Designing a minibinder against an Actinomycetota PIN domain protein

The starting design is an 80-residue minibinder that rests two helices against its target, a PIN domain-containing protein from Actinomycetota.

Target sequence: MSRLDPPKVLVDASALRALVDPDHPGYDDIVAVYRDLVEQYRREQVLLVAVDDHLKPLDLGGSPADWQWLRWWLVRPRAGVLAPIDPLRVGFQHRRAAERLSGAGVPLDVALTLVMCRREHVARVLTLDDRLDGYDLDLVPLTAPATPAE

Starting binder sequence: KDYRRARAFLDNLGMILELARSPEEALEVFDFAIEYLRRVIREAREEGSEAAEELEEALRAVRGAREMYRRFLEEVRRNA

The two are predicted to dock like this:
């Protein structure tokens, strides 16, 4: 019997920046949610994706040594440890679509995330970027699953 | 350099180890961690950074943890 394809969760640039910086004000919140998502990934309940442009060491400000461990920890490495994030290559047409949204007033980082979420049928984004609010996406931890009122 | 990425790596090494699907993969994570820290320590020393001493202590701790893990695996296999 074939398994159903699990839903995809996108890890955006803001979350990636926080994950690699323990001094980031959102670090604790992002690491807590990422750990829970990794556990769901191990149980085959979700797939994790990120846009390749947001994973590149230059976008994350890392050195070559940092780049090597980022591939071990975050991104599926060529060998060894199973890393949970599957990188998404941005094709020419999707890059142009993001540029058109940017020309219409959407910040480019947001535009790229929206275009790739549409392409990949992503409904949930791990993010600290509230500029994604209002685009019919489930933003975690910005929409954290536990509240005291519930 | 503030070496924030090395600190994030060390903070999350336990979670990275939990991602390993076999004892062999866990040992590969330890070996990678040791090699990564050696590279970062070398960079810190070349820059004269005070972080080098802290990172060297972390490297010793990671090596110790790897050895403890290896001995645990030998004990489990001997008792199986």
């Amino acid at each position: 019997m074939s398994r159903l394809d699990p839903p995809k969760v996108l890890v955006d640039a803001s979350a990636l920046r926080a994950l690699v910086d323990p001094d980031h004000p959102g670090y604790d919140d992002i690491v807590a949610v990422y750990r829970d998502l990794v556990e769901q990934y191990r149980r085959e309940q979700v797939l994790l994706v990120a846009v390749d442009d947001h994973l590149k060491p230059l976008d994350l400000g890392g050195s070559p040594a940092d780049w090597q461990w980022l591939r071990w920890w975050l991104v599926r490495p060529r060998a060894g440890v199973l890393a949970p994030i599957d990188p998404l290559r941005v094709g020419f047409q999707h890059r142009r679509a993001a540029e058109r949204l940017s020309g219409a007033g959407v910040p480019l980082d947001v535009a790229l995330t929206l275009v790739m979420c549409r392409r990949e049928h992503v409904a949930r984004v791990l993010t600290l970027d509230d500029r994604l609010d209002g685009y019919d996406l489930d933003l975690v931890p910005l929409t954290a699953p536990a509240t005291p009122a519930e | 350099k503030d070496y924030r990425r090395a600190r994030a790596f060390l903070d999350n090494l336990g979670m990275i180890l939990e991602l390993a699907r076999s004892p062999e993969e866990a040992l590969e994570v330890f070996d990678f961690a040791i090699e990564y820290l050696r590279r970062v320590i070398r960079e810190a020393r070349e820059e004269g950074s005070e972080a080098a001493e802290e990172l060297e202590e972390a490297l010793r701790a990671v090596r110790g943890a790897r050895e403890m893990y290896r001995r645990f695996l030998e004990e489990v296999r001997r008792n199986a």

The binder's first helix runs from target V20 and P22, past Y27 and W73, to V38 and R42. Its second lies along the target helix bearing D66, W69 and W72. Structures and binding effects alike are computed, not measured, and may be mistaken. Each trial mutates the current lead, the best binder so far, and is compared with it.

1. Does L19F/Y36V hurt or help binding? It is predicted to hurt badly. Binder L19 sits against target V38, R42 and P84, while binder Y36 hydrogen-bonds to target D66 and W69. The variant has no reliable pose. Phenylalanine may crowd the first site, or valine may fall short at the second.

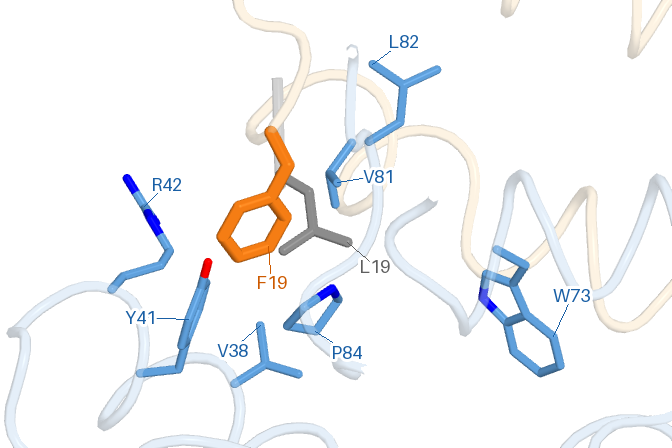
L19F near target V38, R42 and P84, with the old side chain gray, the new one orange and target residues blue. The close-ups each come from a single predicted structure, whose polar contacts are dashed; only those that persist from model to model count as bonds in the text.

2. What happens to binding with R21Y/Y36F? Predicted binding decreases. Binder R21, in a loop, leans on target L82, and phenylalanine at 36 lacks the hydroxyl that bonds to target D66. Either change could matter, but the variant cannot be placed with confidence.

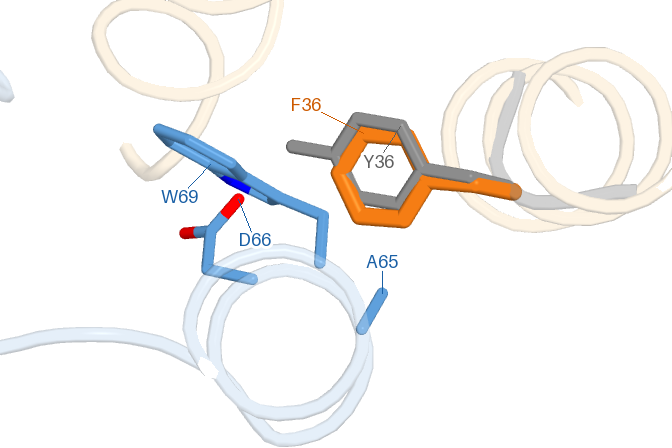
Y36F laid onto the earlier pose, with target A65, D66 and W69.

3. With R5M, is binding tightened or loosened? Tightened, the prediction suggests. Methionine gives up arginine's hydrogen bond to the backbone of target L60, but stays against target V20, D66 and W69 and adds G62 and L70. A flexible, nonpolar side chain probably suits this largely greasy patch better than a charged one. This variant becomes the current lead.

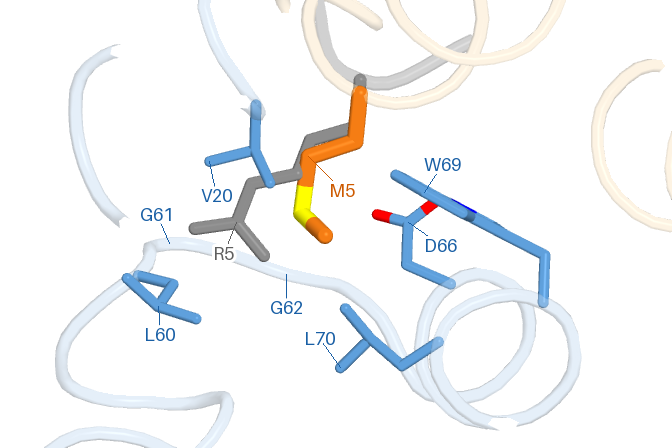
R5M among target V20, G62, D66, W69 and L70.

4. Does E43M help or hurt? Neither, as modelled. Binder E43, on the second helix, hydrogen-bonds to target S63, whereas methionine only grazes target S63 and A65. That bond seems to be worth little, and the current lead stays.

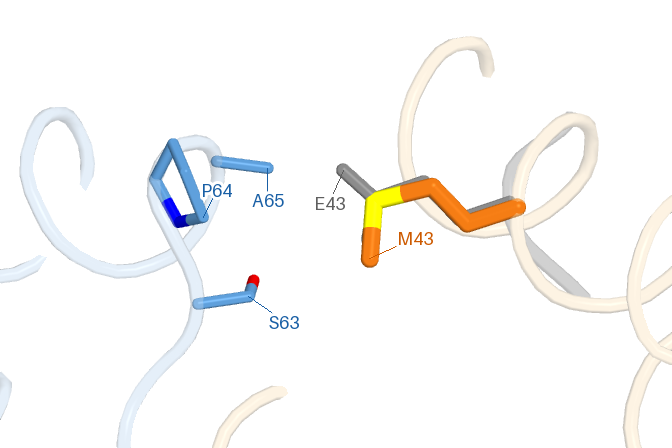
E43M beside target S63, P64 and A65.

5. How does binding respond to A6D? Predicted binding falls sharply. Binder A6 just brushes target D66, so aspartate brings two negative charges together. Repulsion is the likely cause, and other contacts suffer too, including that of binder M15 with target W73.

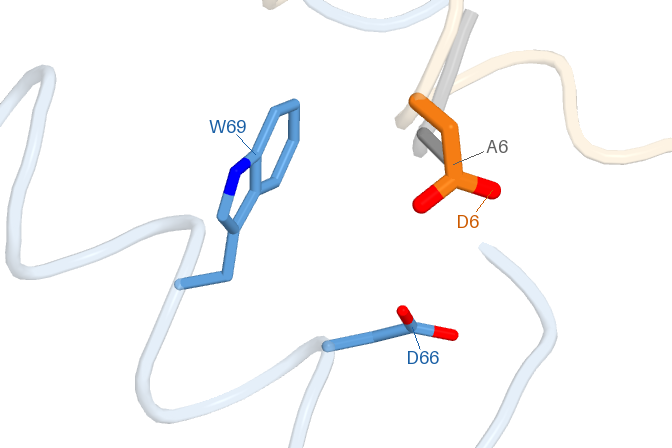
A6D near target D66 and W69.

6. Is binding tighter or looser with F32P/E43R? Looser, by the look of the model. Binder F32 lies against target Q68, W69 and W72, but proline reaches only W72 and may distort the second helix. Binder R43 keeps the bond to target S63 and adds a salt bridge to D66, yet binder D11 and N12 lose their hydrogen bonds to target R35.

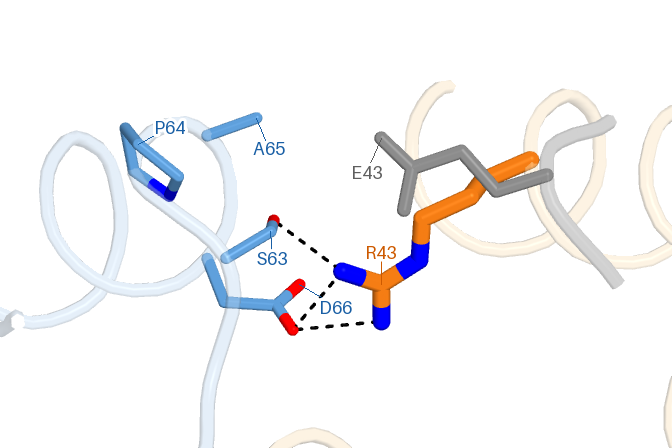
E43R with target S63, A65 and D66.

7. Will A20Y/E43R hurt or help? It is expected to hurt a great deal. Tyrosine, in the loop after the binder's first helix, gains contact with target V81 and L82, and binder R43 again pairs with target D66. However, binder M15 parts from target W73, and binder Y36 no longer packs against target D66. The bulky ring may nudge the binder out of place, though the pair does not isolate its effect.

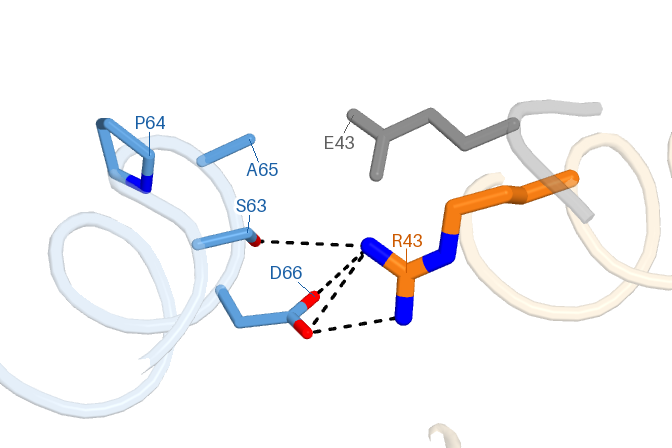
E43R near target S63, P64 and D66.

8. What does D11E do to binding? Predicted binding decreases. Glutamate at this first-helix position keeps the hydrogen bond to target Y27 and reaches P22, but the backbone hydrogen bond with target R35 disappears. The charge is unchanged, so the shorter aspartate probably fits the spacing better.

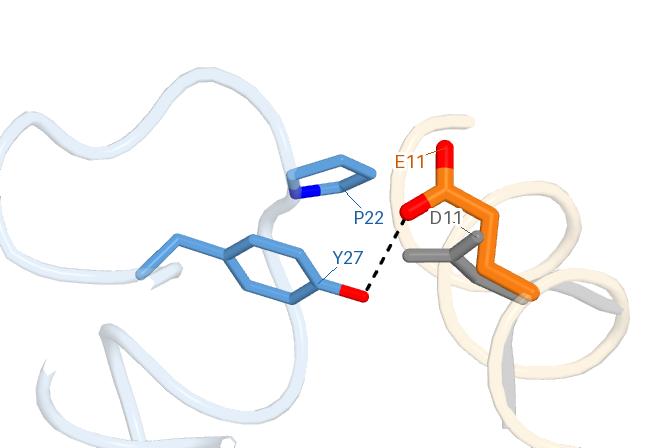
D11E beside target P22 and Y27.

9. Does R7K tighten or loosen binding? It loosens it, in the prediction. Binder R7 rests on target P22 and forms a salt bridge with D23, while lysine merely skims P22. Positive charge alone seems insufficient without arginine's reach and broad, flat tip.

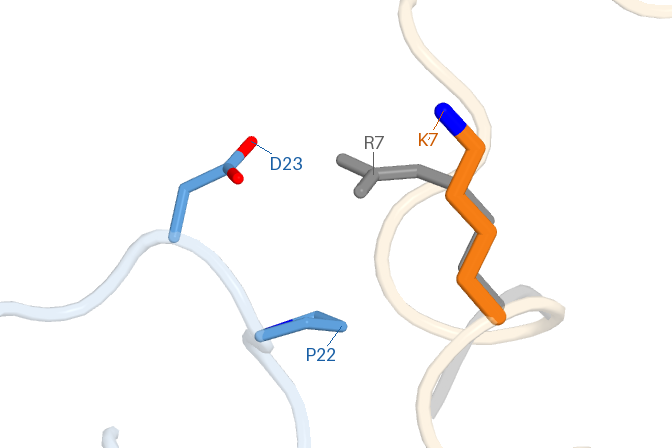
R7K with target P22 and D23.

10. Is R4M/I16Y a help or a hindrance? A large hindrance, as computed. Binder R4 pairs with target D21 and bonds to the L60 backbone, and binder I16 sits on target W73. Neither replacement holds a lasting contact, and the binder adopts another pose. The lost charge, the larger ring or both may be responsible.

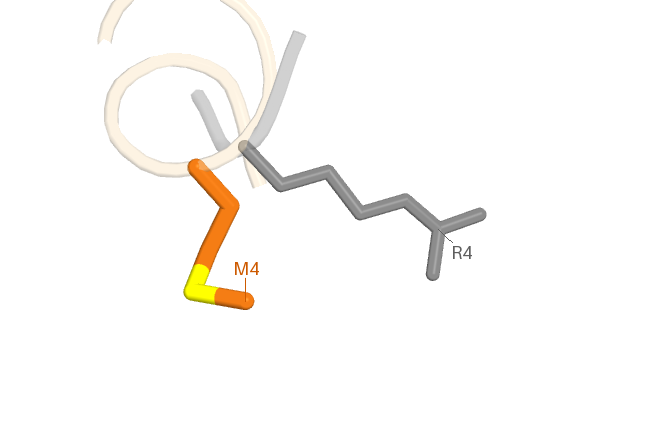
R4M, with the old binder laid onto the new pose and no target residue close enough to draw.

11. What happens to binding when N12S/E43V is introduced? Predicted binding drops steeply. Binder N12 hydrogen-bonds to target Y27 and R35 and touches W73, a span serine may be too short to cover. No dependable pose emerges. Trial 4 suggests the bond from binder E43 is dispensable, which points toward N12S, although valine also favors helices poorly.

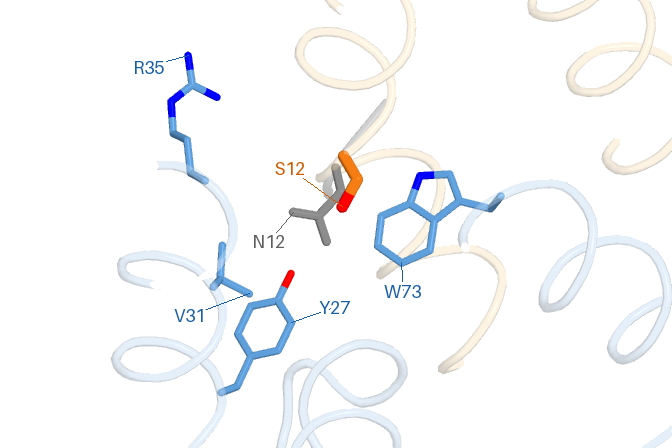
N12S among target Y27, V31, R35 and W73.

12. With D2S/G14P, is binding tightened or loosened? Tightened, going by the model. Neither position, one near the binder's N-terminus and one in its first helix, holds a stable target contact before or after. Binder D11 gains a salt bridge to target R35, while binder M15 and E43 lose their contacts with target W73 and S63. Proline might reshape the helix, but the contacts do not settle the cause. Both mutations join the current lead.

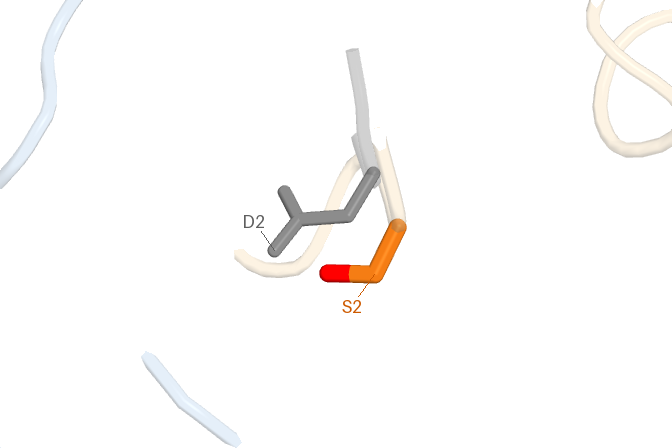
D2S, with no target residue close enough to draw.

13. Does R4L/R7I hurt or help? It is predicted to hurt severely. Binder R4 lies against target D21, and binder R7 pairs with target D23. Leucine only brushes target G61, isoleucine finds no lasting partner, and the pose changes. This acidic target loop apparently prefers arginines to nonpolar side chains.

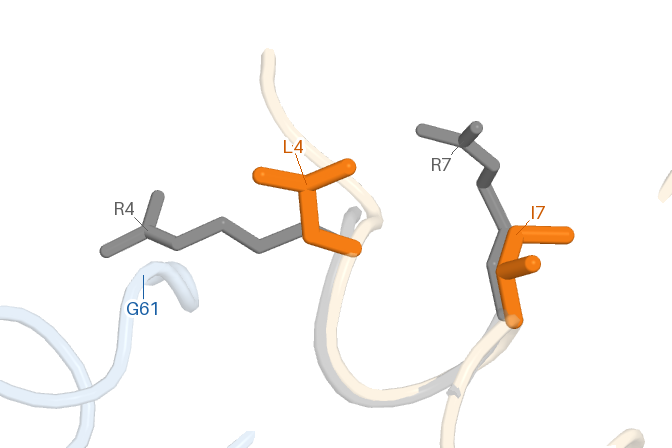
R4L/R7I, with the old binder laid onto the new pose, near target G61.

14. How does binding change with A8Y/E25T? Predicted binding decreases greatly. Binder A8 nestles against target V20 and P22, whereas binder E25 hardly meets target G80 and V81. The variant has no trustworthy pose. Crowding by tyrosine is the likelier explanation, though neither mutation is tested alone.

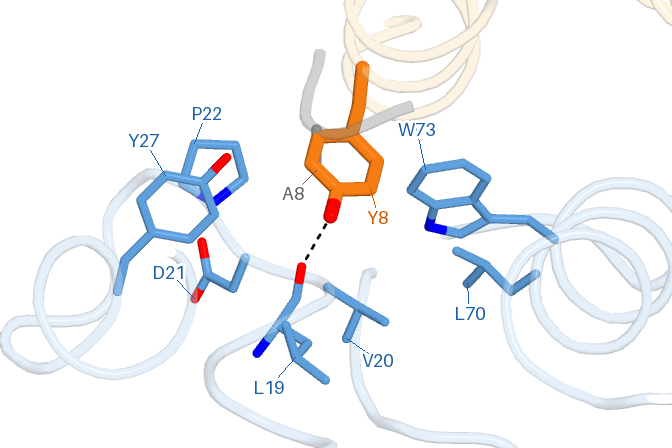
A8Y amid target V20, P22, Y27, L70 and W73.

15. Is binding tighter or looser with F32K/E43R? Seemingly neither, in the prediction. Binder K32 lies against target W69 and W72 as phenylalanine does, presumably through its long carbon chain. Binder R43 bonds to target S63 and pairs with D66, for no net gain. The current lead stays.

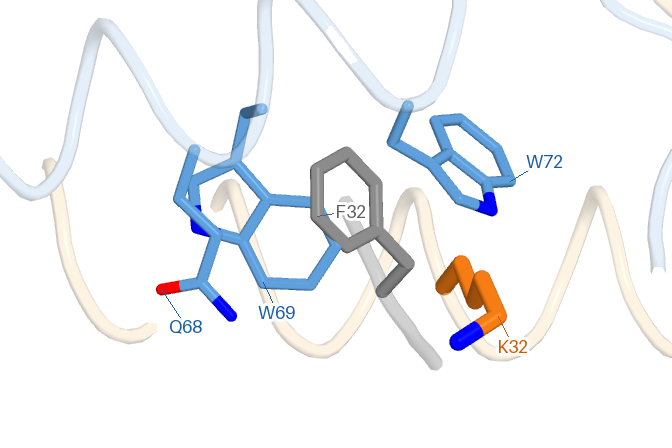
F32K with target Q68, W69 and W72.

16. Does F32T help or hurt? Neither, as modelled. Even the small threonine stays in contact with target W69 and W72, so binder position 32 does not appear to need a ring. This suggests that proline's effect on the backbone contributes to the loss in trial 6. The current lead keeps F32.

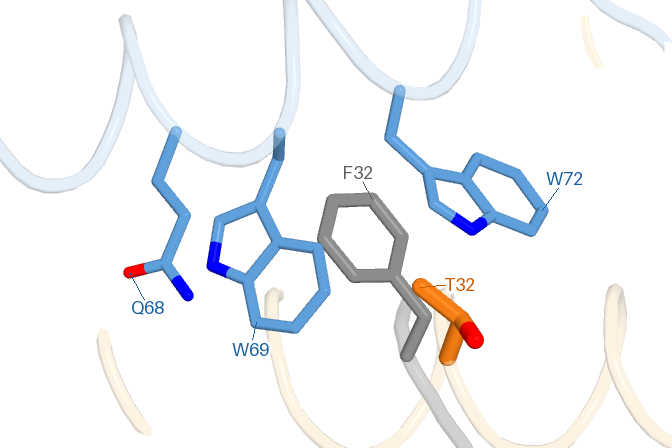
F32T beside target Q68, W69 and W72.

17. What happens to binding with E25Q/Y36R? Predicted binding increases. Binder Q25 settles against target L82. Binder R36 trades tyrosine's hydrogen bond to target D66 for one to Q68 and stays on W69, where its charge may interact favorably with the ring. Binder A6, M15 and E28 also gain contact with target W69, W73 and W72, respectively. Credit cannot be divided, and both mutations are kept.

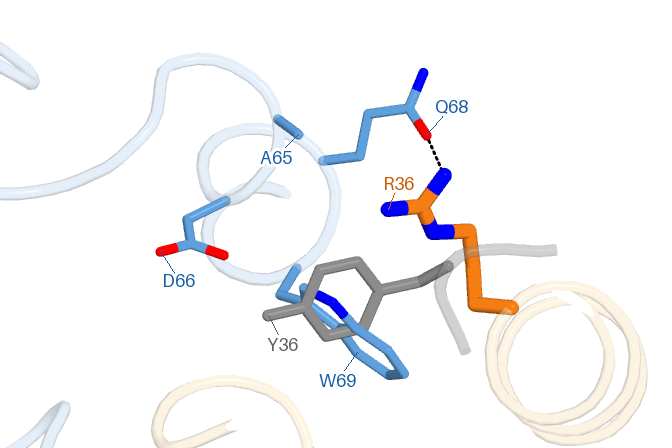
Y36R with target A65, D66, Q68 and W69.

18. Does R39E tighten or loosen binding? It tightens it, by the look of the prediction. Neither side chain holds a stable target contact at this second-helix position. Binder A8 gains contact with target W73 and binder L37 with W69, while binder E28 leaves target W72. The effect seems indirect, and the contacts do not explain how it arises. The mutation is kept.

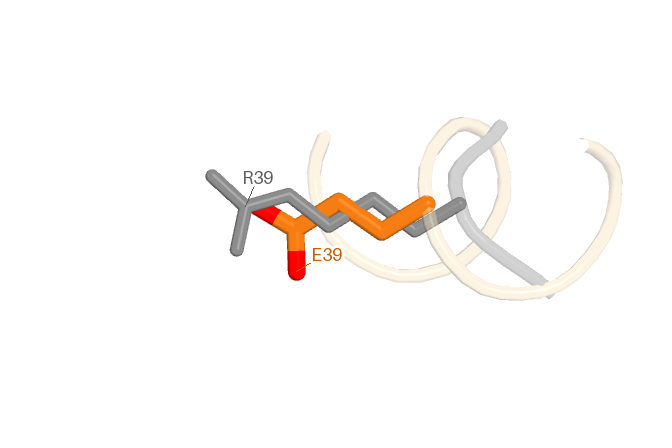
R39E, with no target residue close enough to draw.

The best design overall carries D2S/R5M/G14P/E25Q/Y36R/R39E. It is predicted to bind far better than the start, and its interface is modelled with confidence.

Final binder sequence: KSYRMARAFLDNLPMILELARSPEQALEVFDFAIERLREVIREAREEGSEAAEELEEALRAVRGAREMYRRFLEEVRRNA

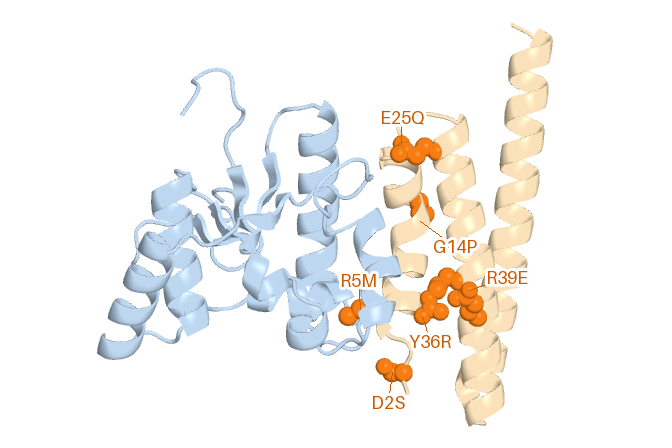
The final complex, with the target pale blue, the binder pale orange and side chains that differ from the start as orange spheres.

So what does this target want from a binder? The predictions favor nonpolar coverage of its tryptophans W69, W72 and W73, supplied largely by binder F9, M15, I16, V29, F32 and L37. They favor methionine at binder position 5, against target V20 and L70. Binder position 32 tolerates phenylalanine, lysine or threonine, and arginine serves at 36 when paired with Q25. Binder L19 covers target V38, R42 and P84, and small alanines at 6 and 8 let the first helix lie close.

Among polar contacts, the predictions favor arginine at binder positions 4 and 7, along the target's D21 to D23 loop, and D11 and N12 facing target Y27 and R35. Binder position 43 seems to offer little, while changes away from direct contact, such as R39E, can still improve predicted binding.

The predictions disfavor an acid at binder position 6 beside target D66, glutamate at 11 and lysine at 7. More tentatively, since these come only in pairs, they disfavor nonpolar residues at binder positions 4 and 7, large rings at 8, 16, 19 and 20, serine at 12, proline at 32, and valine or phenylalanine at 36.